# Reshaping a minibinder against a PIN domain

The target is a PIN domain-containing protein from Streptosporangiaceae.

Target sequence: MSVPDPVLGRGLVLDVSTVRLHLSGDVYTAAMIGAALEYERPLVIPALVLVQAYREAVPGPARMRLVGLVSVVTEPDLSDEVSRATARDIGTVCQLAGVEDLSIGHALWTALERRNQPDPLYDWAIVTEYPEVYRKVAPTVPTGWR

Starting binder: MKKKRKREKKRVEELSHEFLKENGDEYSDNIFDDMIDYLEEKGIKENKRLKYVADDVMFGHYEELEKQ

Predicted structure:
Amino acid sequence: MSVPDPVLGRGLVLDVSTVRLHLSGDVYTAAMIGAALEYERPLVIPALVLVQAYREAVPGPARMRLVGLVSVVTEPDLSDEVSRATARDIGTVCQLAGVEDLSIGHALWTALERRNQPDPLYDWAIVTEYPEVYRKVAPTVPTGWR
Amino acid sequence: MKKKRKREKKRVEELSHEFLKENGDEYSDNIFDDMIDYLEEKGIKENKRLKYVADDVMFGHYEELEKQ
Repeated sequence: MSVPDPVLGRGLVLDVSTVRLHLSGDVYTAAMIGAALEYERPLVIPALVLVQAYREAVPGPARMRLVGLVSVVTEPDLSDEVSRATARDIGTVCQLAGVEDLSIGHALWTALERRNQPDPLYDWAIVTEYPEVYRKVAPTVPTGWR
Repeated sequence: MKKKRKREKKRVEELSHEFLKENGDEYSDNIFDDMIDYLEEKGIKENKRLKYVADDVMFGHYEELEKQ
């Protein structure tokens, strides 16, 4: 009757730790981003991750690398919108996760929101150096490798 | 299809190096956008994959300048 659901490919939410690695020239991170683009997998940088990244990327190669990264991530997830409802949800996630870093809360919220949409197209994951931070609050959300 | 993508990648790499040779002596907040405009002027129909190729060339260029 119904066709079995296909195995979903991953969409990738990049947290601030991953963006920092990319800006520093980490080869493994750069290869992962390149592979995602080659296979047309979505790449998302939450707005509060991006705010932190711009704050840290001084003028020079790091800032230029960030500009280049922003040009290839999947729209509309570069939205500068943090609505009242989104702000409440990010704050709630931070409270439940016991984290003060708003960028971590935004990354987790972004992955959860996309996974909870009806008929999701991707198995959304958070790419991070610190998977334990996310796993303690949302163990069903895949965390990326590195 | 794979051969076409390989030719496109090589062409973008060559044009990016050409642009940076003429314009890449100093840092500029606009340099990436200017390079992408140059590629478009040269007939490259851009997509995210080709932008990433150009970005990687640019990063290597400025990373090398930082060593000097």

All structures and binding effects here are computed predictions, not experimental findings.

## The face toward the target's Val72

Does a binder mutant with isoleucine in place of Lys51 and valine in place of Glu63 bind more tightly than the template, our best design so far? Yes, the prediction is tighter binding. Both sit in helix 3. Lys51 only grazes the target's Ser71 and Val72, whereas isoleucine settles against Val72, plausibly a better nonpolar match. Position 63 trades a faint contact with target Ser24 for one with Pro61. Either swap may be responsible, and both enter the template.

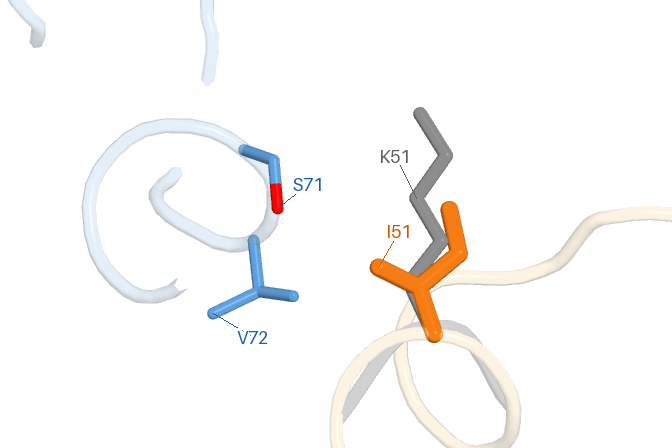
Isoleucine (orange) in place of Lys51 (gray), beside the target's Ser71 and Val72 (blue). The close-ups each come from a single predicted structure, whose polar contacts are dashed; a bond that most other predictions lack is treated as absent in the text.

What does leucine in place of Phe32 do to the strength of the complex? Nothing notable is predicted. From helix 2, the ring covers the target's Val67, Gly68 and Ser71, while leucine just brushes the last two. That coverage seems dispensable, but the template stays.

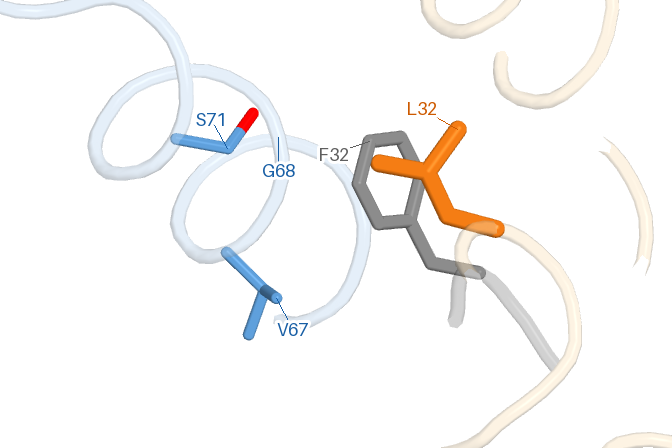
Leucine in place of Phe32, with target Val67, Gly68 and Ser71.

Is binding preserved with isoleucine in place of both Arg5 and Lys48? No, predicted binding falls sharply, and the mutant cannot be placed reliably. In the template, helix 1's Arg5 forms a salt bridge with target Glu38, while helix 3's Lys48 lies against target Val72 and hydrogen-bonds to the Val73 backbone. Isoleucine can supply neither polar link.

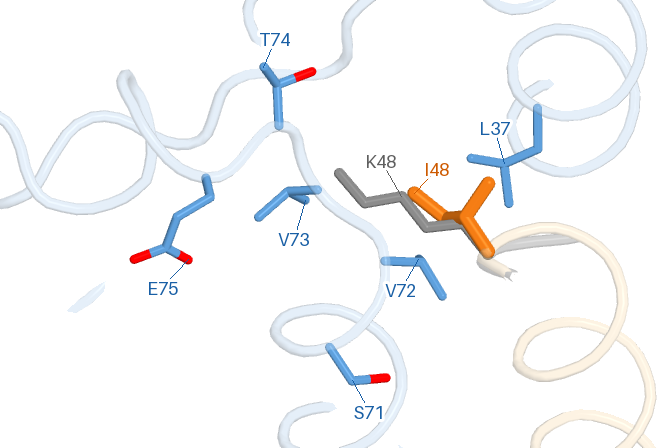
Isoleucine in place of Lys48, overlaid on the earlier pose near target Val72 and Val73.

Does proline in place of Lys48, with glutamine in place of Asp55, tighten binding? No, predicted binding is far weaker, with no dependable pose. Proline lacks lysine's amine and may disturb helix 3, while neutral glutamine cannot reproduce Asp55's salt bridge to target Arg65. We cannot separate their effects.

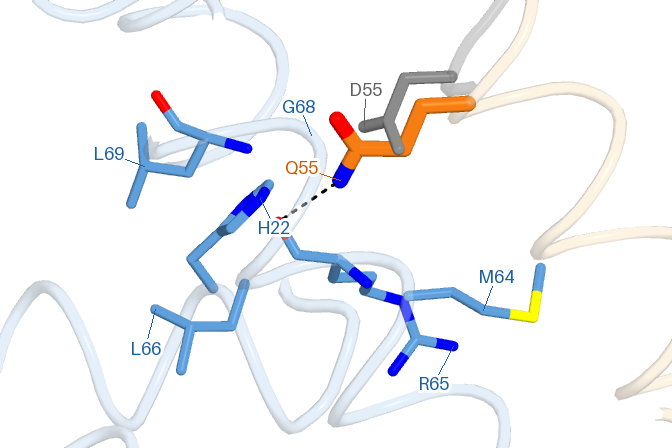
Glutamine in place of Asp55, with target Met64, Arg65 and Gly68.

What do leucine in place of Tyr27 and valine in place of Lys48 do to the complex? They greatly weaken it in the model, leaving its arrangement uncertain. Tyr27, in a loop, rests on the target's Pro59, Gly60 and Met64. Losing that ring could matter, but removing Lys48 is the common thread in these setbacks.

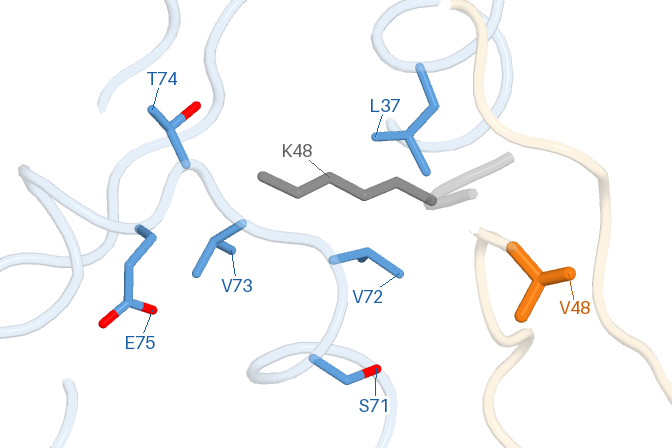
Valine in place of Lys48, overlaid on the earlier pose near target Val72 and Val73.

## The loops and the face toward the target's Met64

Is binding preserved with leucine in place of Glu46 and serine in place of Asp55? It is predicted to improve, and both swaps join the template. Loop position 46 has no lasting target contact either way. Serine stays against target Gly68 but gives up the Arg65 salt bridge, and binder Tyr27 loses touch with target Gly60. These contacts don't explain the gain, though the bridge appears expendable.

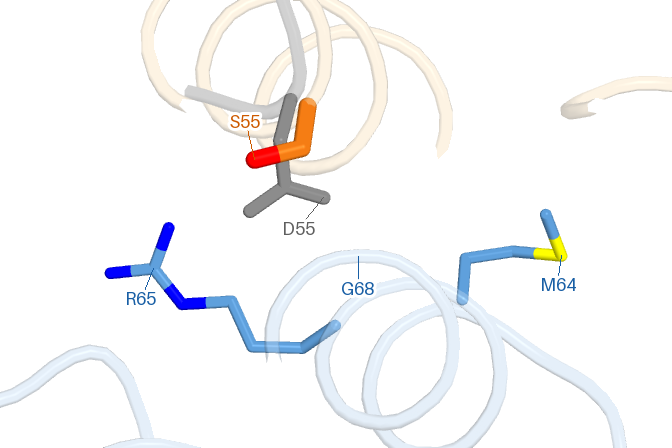
Serine in place of Asp55, with target Met64, Arg65 and Gly68.

Does histidine in place of Ser28 make the mutant bind more tightly? No, it is expected to bind about as tightly. Neither side chain engages the target consistently from this loop position, so we keep serine.

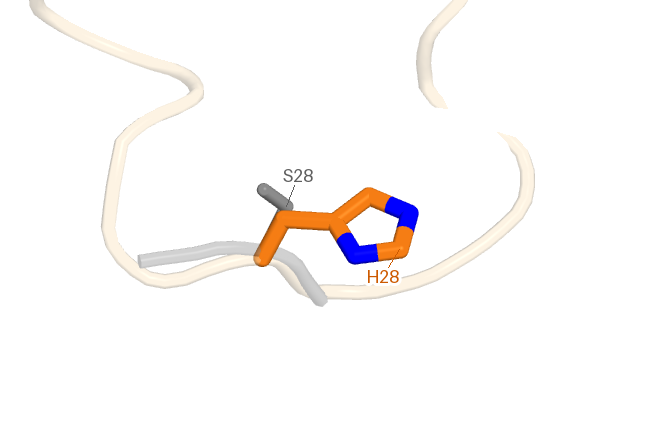
Histidine in place of Ser28, with no target residue close enough to draw.

What does proline in place of Tyr27 do to the complex? It strengthens it in the prediction, and proline enters the template. Both residues lean on target Met64, while the binder's Arg5 and Ile31 lose close packing with target Glu38 and Met64, respectively. Contacts alone cannot account for the improvement; perhaps proline stiffens the loop in a useful shape.

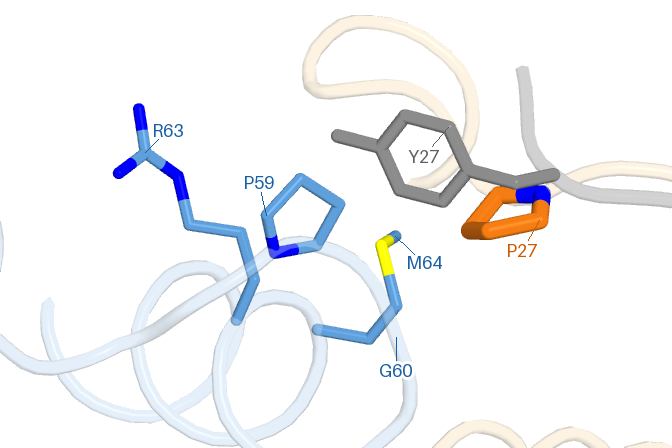
Proline in place of Tyr27, with target Pro59, Gly60, Arg63 and Met64.

Does binding survive asparagine in place of Asp29 and leucine in place of Val63? No, the model has it greatly reduced. In the current template, the loop's Asp29 pairs with target Arg63, and binder Val63 nestles against target Pro61. Neither replacement holds a steady contact, so the lost charge, the altered shape or both could be the cause.

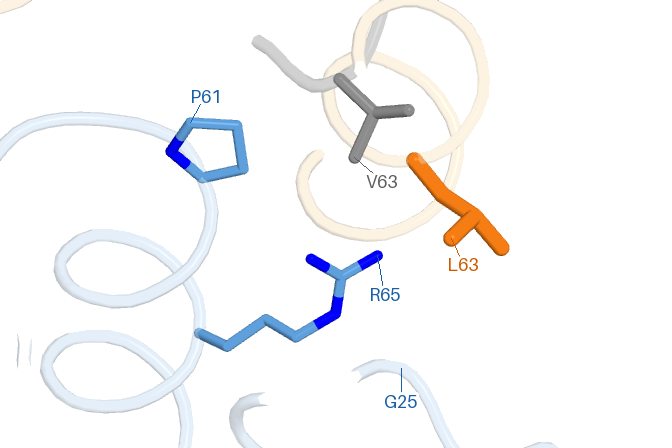
Leucine in place of Val63, with target Gly25, Pro61 and Arg65.

## Helix 3 and its neighbors

Does arginine in place of Lys48 give tighter binding? No, predicted binding is about the same, and lysine stays. Lysine now simply rests on target Val72. Arginine keeps that contact, reaches Leu37, and hydrogen-bonds to Thr74 and the backbones of Arg41 and Val72, all on the target. More contacts need not mean more affinity, and either long, positive side chain seems to serve.

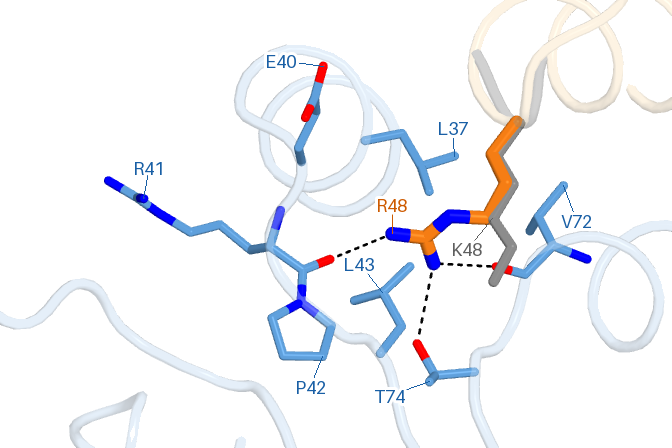
Arginine in place of Lys48, with target Leu37, Arg41, Val72 and Thr74.

What does glutamine in place of Glu66 do to the complex? Little, by prediction, so the template stands. Both lie against target Pro61, suggesting that this contact does not need a charge.

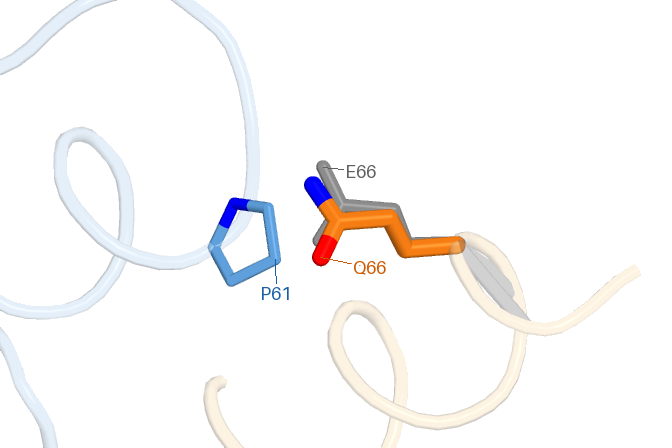
Glutamine in place of Glu66, beside target Pro61.

Is binding preserved with glutamate in place of Lys48 and lysine in place of Arg49? No, it is predicted to drop steeply, and the binder shifts position. Glutamate only skims target Val72, and lysine fails to keep Arg49's contact with target Glu38. Reversing the charge at 48 is a plausible cause, but not an isolated one.

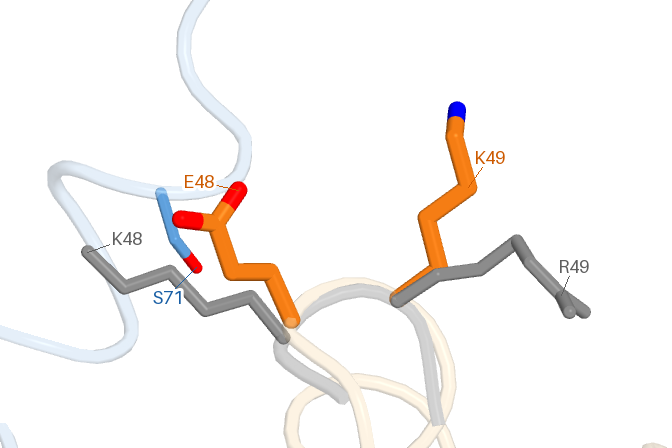
Glutamate in place of Lys48 and lysine in place of Arg49, with the old binder overlaid on the new pose near target Ser71.

Does a mutant with phenylalanine in place of Tyr52 and valine in place of Met58 bind more tightly? No, less tightly, the model says. Phenylalanine keeps the ring's contacts with target His22, Ile33, Gly34, Leu37 and Val72, and touches Ala30, but has no hydroxyl to bond to the Ala30 backbone. Valine still meets target Met64, and the binder's Arg5 and Ile31 regain their packing. The missing hydrogen bond may be the cost, though valine also fits helices less well than methionine.

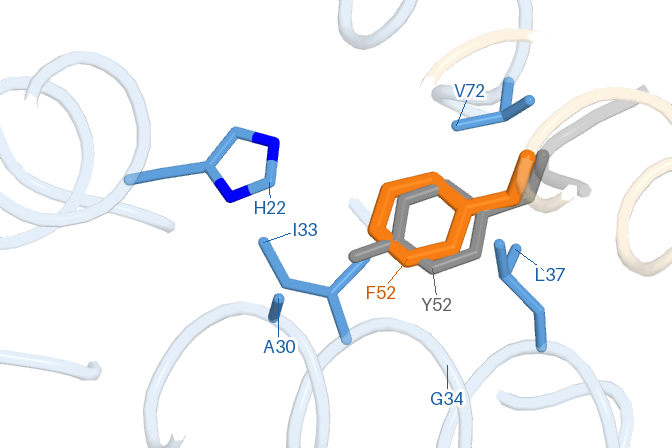
Phenylalanine in place of Tyr52, among target His22, Ala30, Ile33, Gly34, Leu37 and Val72.

What do leucine in place of Ile31 and glutamine in place of Glu66 do to the complex? Its computed strength hardly changes, and neither is adopted. Leucine, like isoleucine, only grazes target Met64 from helix 2, and glutamine again keeps the contact with target Pro61.

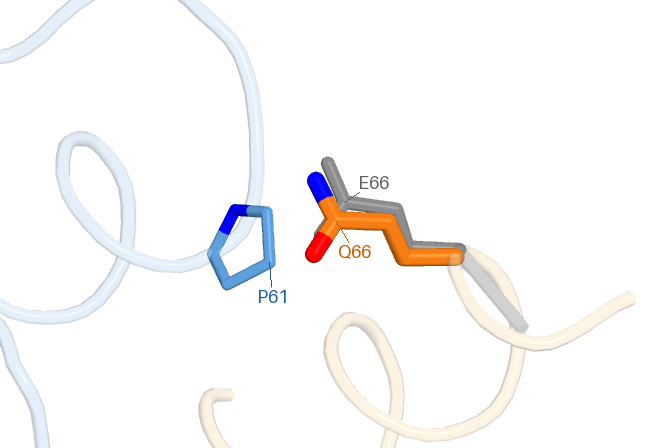
Glutamine in place of Glu66, next to target Pro61.

Is binding preserved with isoleucine in place of Lys48 and tryptophan in place of Glu66? No, predicted binding is much poorer, and no trustworthy pose emerges. The original residues touch target Val72 and Pro61, respectively. Tryptophan might crowd Pro61, but this result also fits the pattern of losing the positive charge at 48.

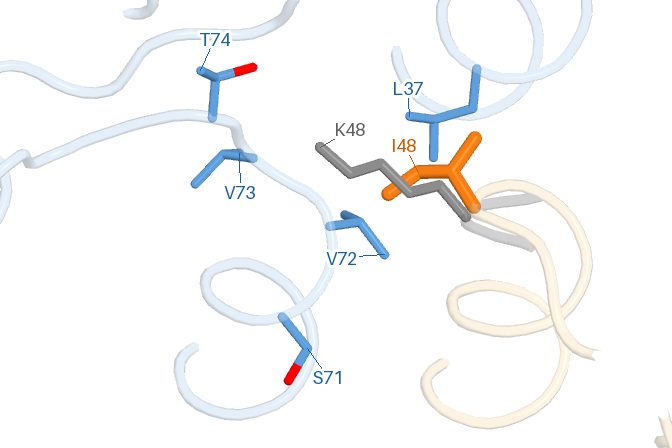
Isoleucine in place of Lys48, overlaid on the earlier pose near target Leu37 and Val72.

Does tyrosine in place of Asp56, with methionine in place of Glu66, tighten binding? No, the predicted loss is large, and the binder's placement is unresolved. Tyrosine cannot maintain Asp56's salt bridge to target Arg65, which may matter more with Asp55 gone. Methionine, replacing a residue that touches target Pro61, could also contribute.

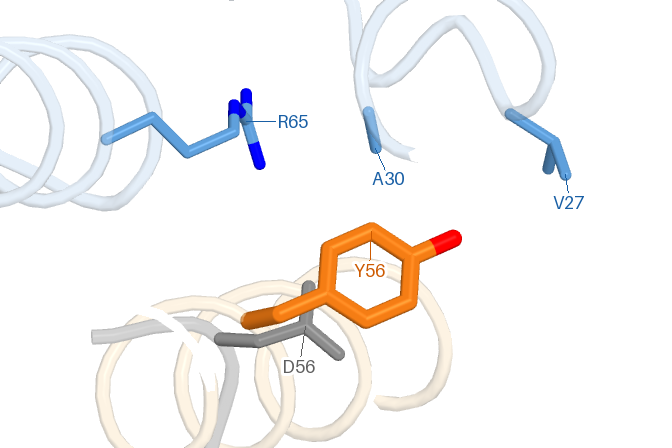
Tyrosine in place of Asp56, with target Val27, Ala30 and Arg65.

What does valine in place of Ile51 do to the complex? Nothing notable in the prediction, so isoleucine remains. Both branched side chains sit against target Val72, and the extra carbon seems unnecessary.

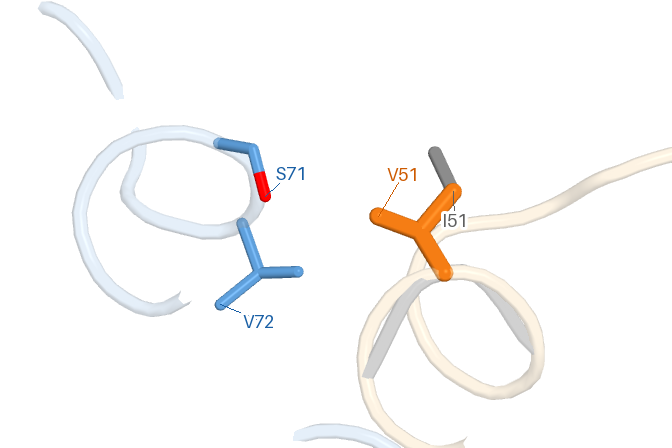
Valine in place of Ile51, with target Ser71 and Val72.

## The whole interface

The best design carries Pro27, Leu46, Ile51, Ser55 and Val63. It is predicted to bind far better than the starting binder, with a confidently modelled interface.

Final binder: MKKKRKREKKRVEELSHEFLKENGDEPSDNIFDDMIDYLEEKGIKLNKRLIYVASDVMFGHYVELEKQ

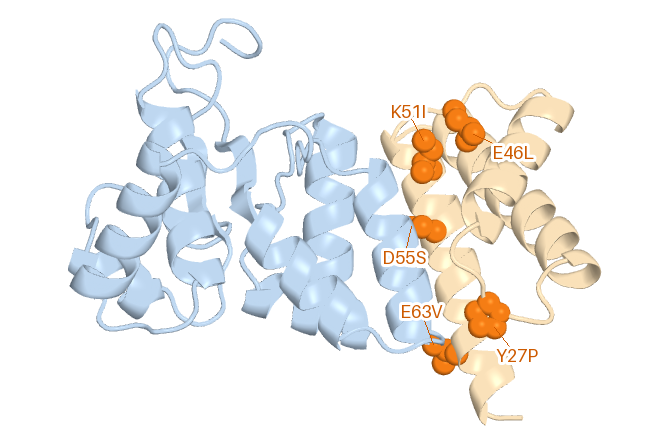
The final complex, with the target pale blue, the binder pale orange and side chains that differ from the start as orange spheres.

What, then, does this target want? The predictions favor an interface carried by helix 3. Binder Tyr52 lies among the target's nonpolar side chains and bonds to its Ala30 backbone, while a branched hydrophobic residue at 51 meets target Val72. The binder's Met58, Phe59, Tyr62 and Val63 cover the target's Pro61 and Met64 patch, joined by proline at loop position 27. Small serine serves at 55.

Around this core, the predictions favor lysine or arginine at 48, Arg5 and Arg49 facing target Glu38, Asp29 facing target Arg63, and Asp56 facing target Arg65. Binder positions 28, 31, 32 and 66 tolerate modest swaps. The changes to avoid are a nonpolar or acidic residue at 48, removal of those charged partners and loss of the Tyr52 hydroxyl, though each warning rests on paired swaps.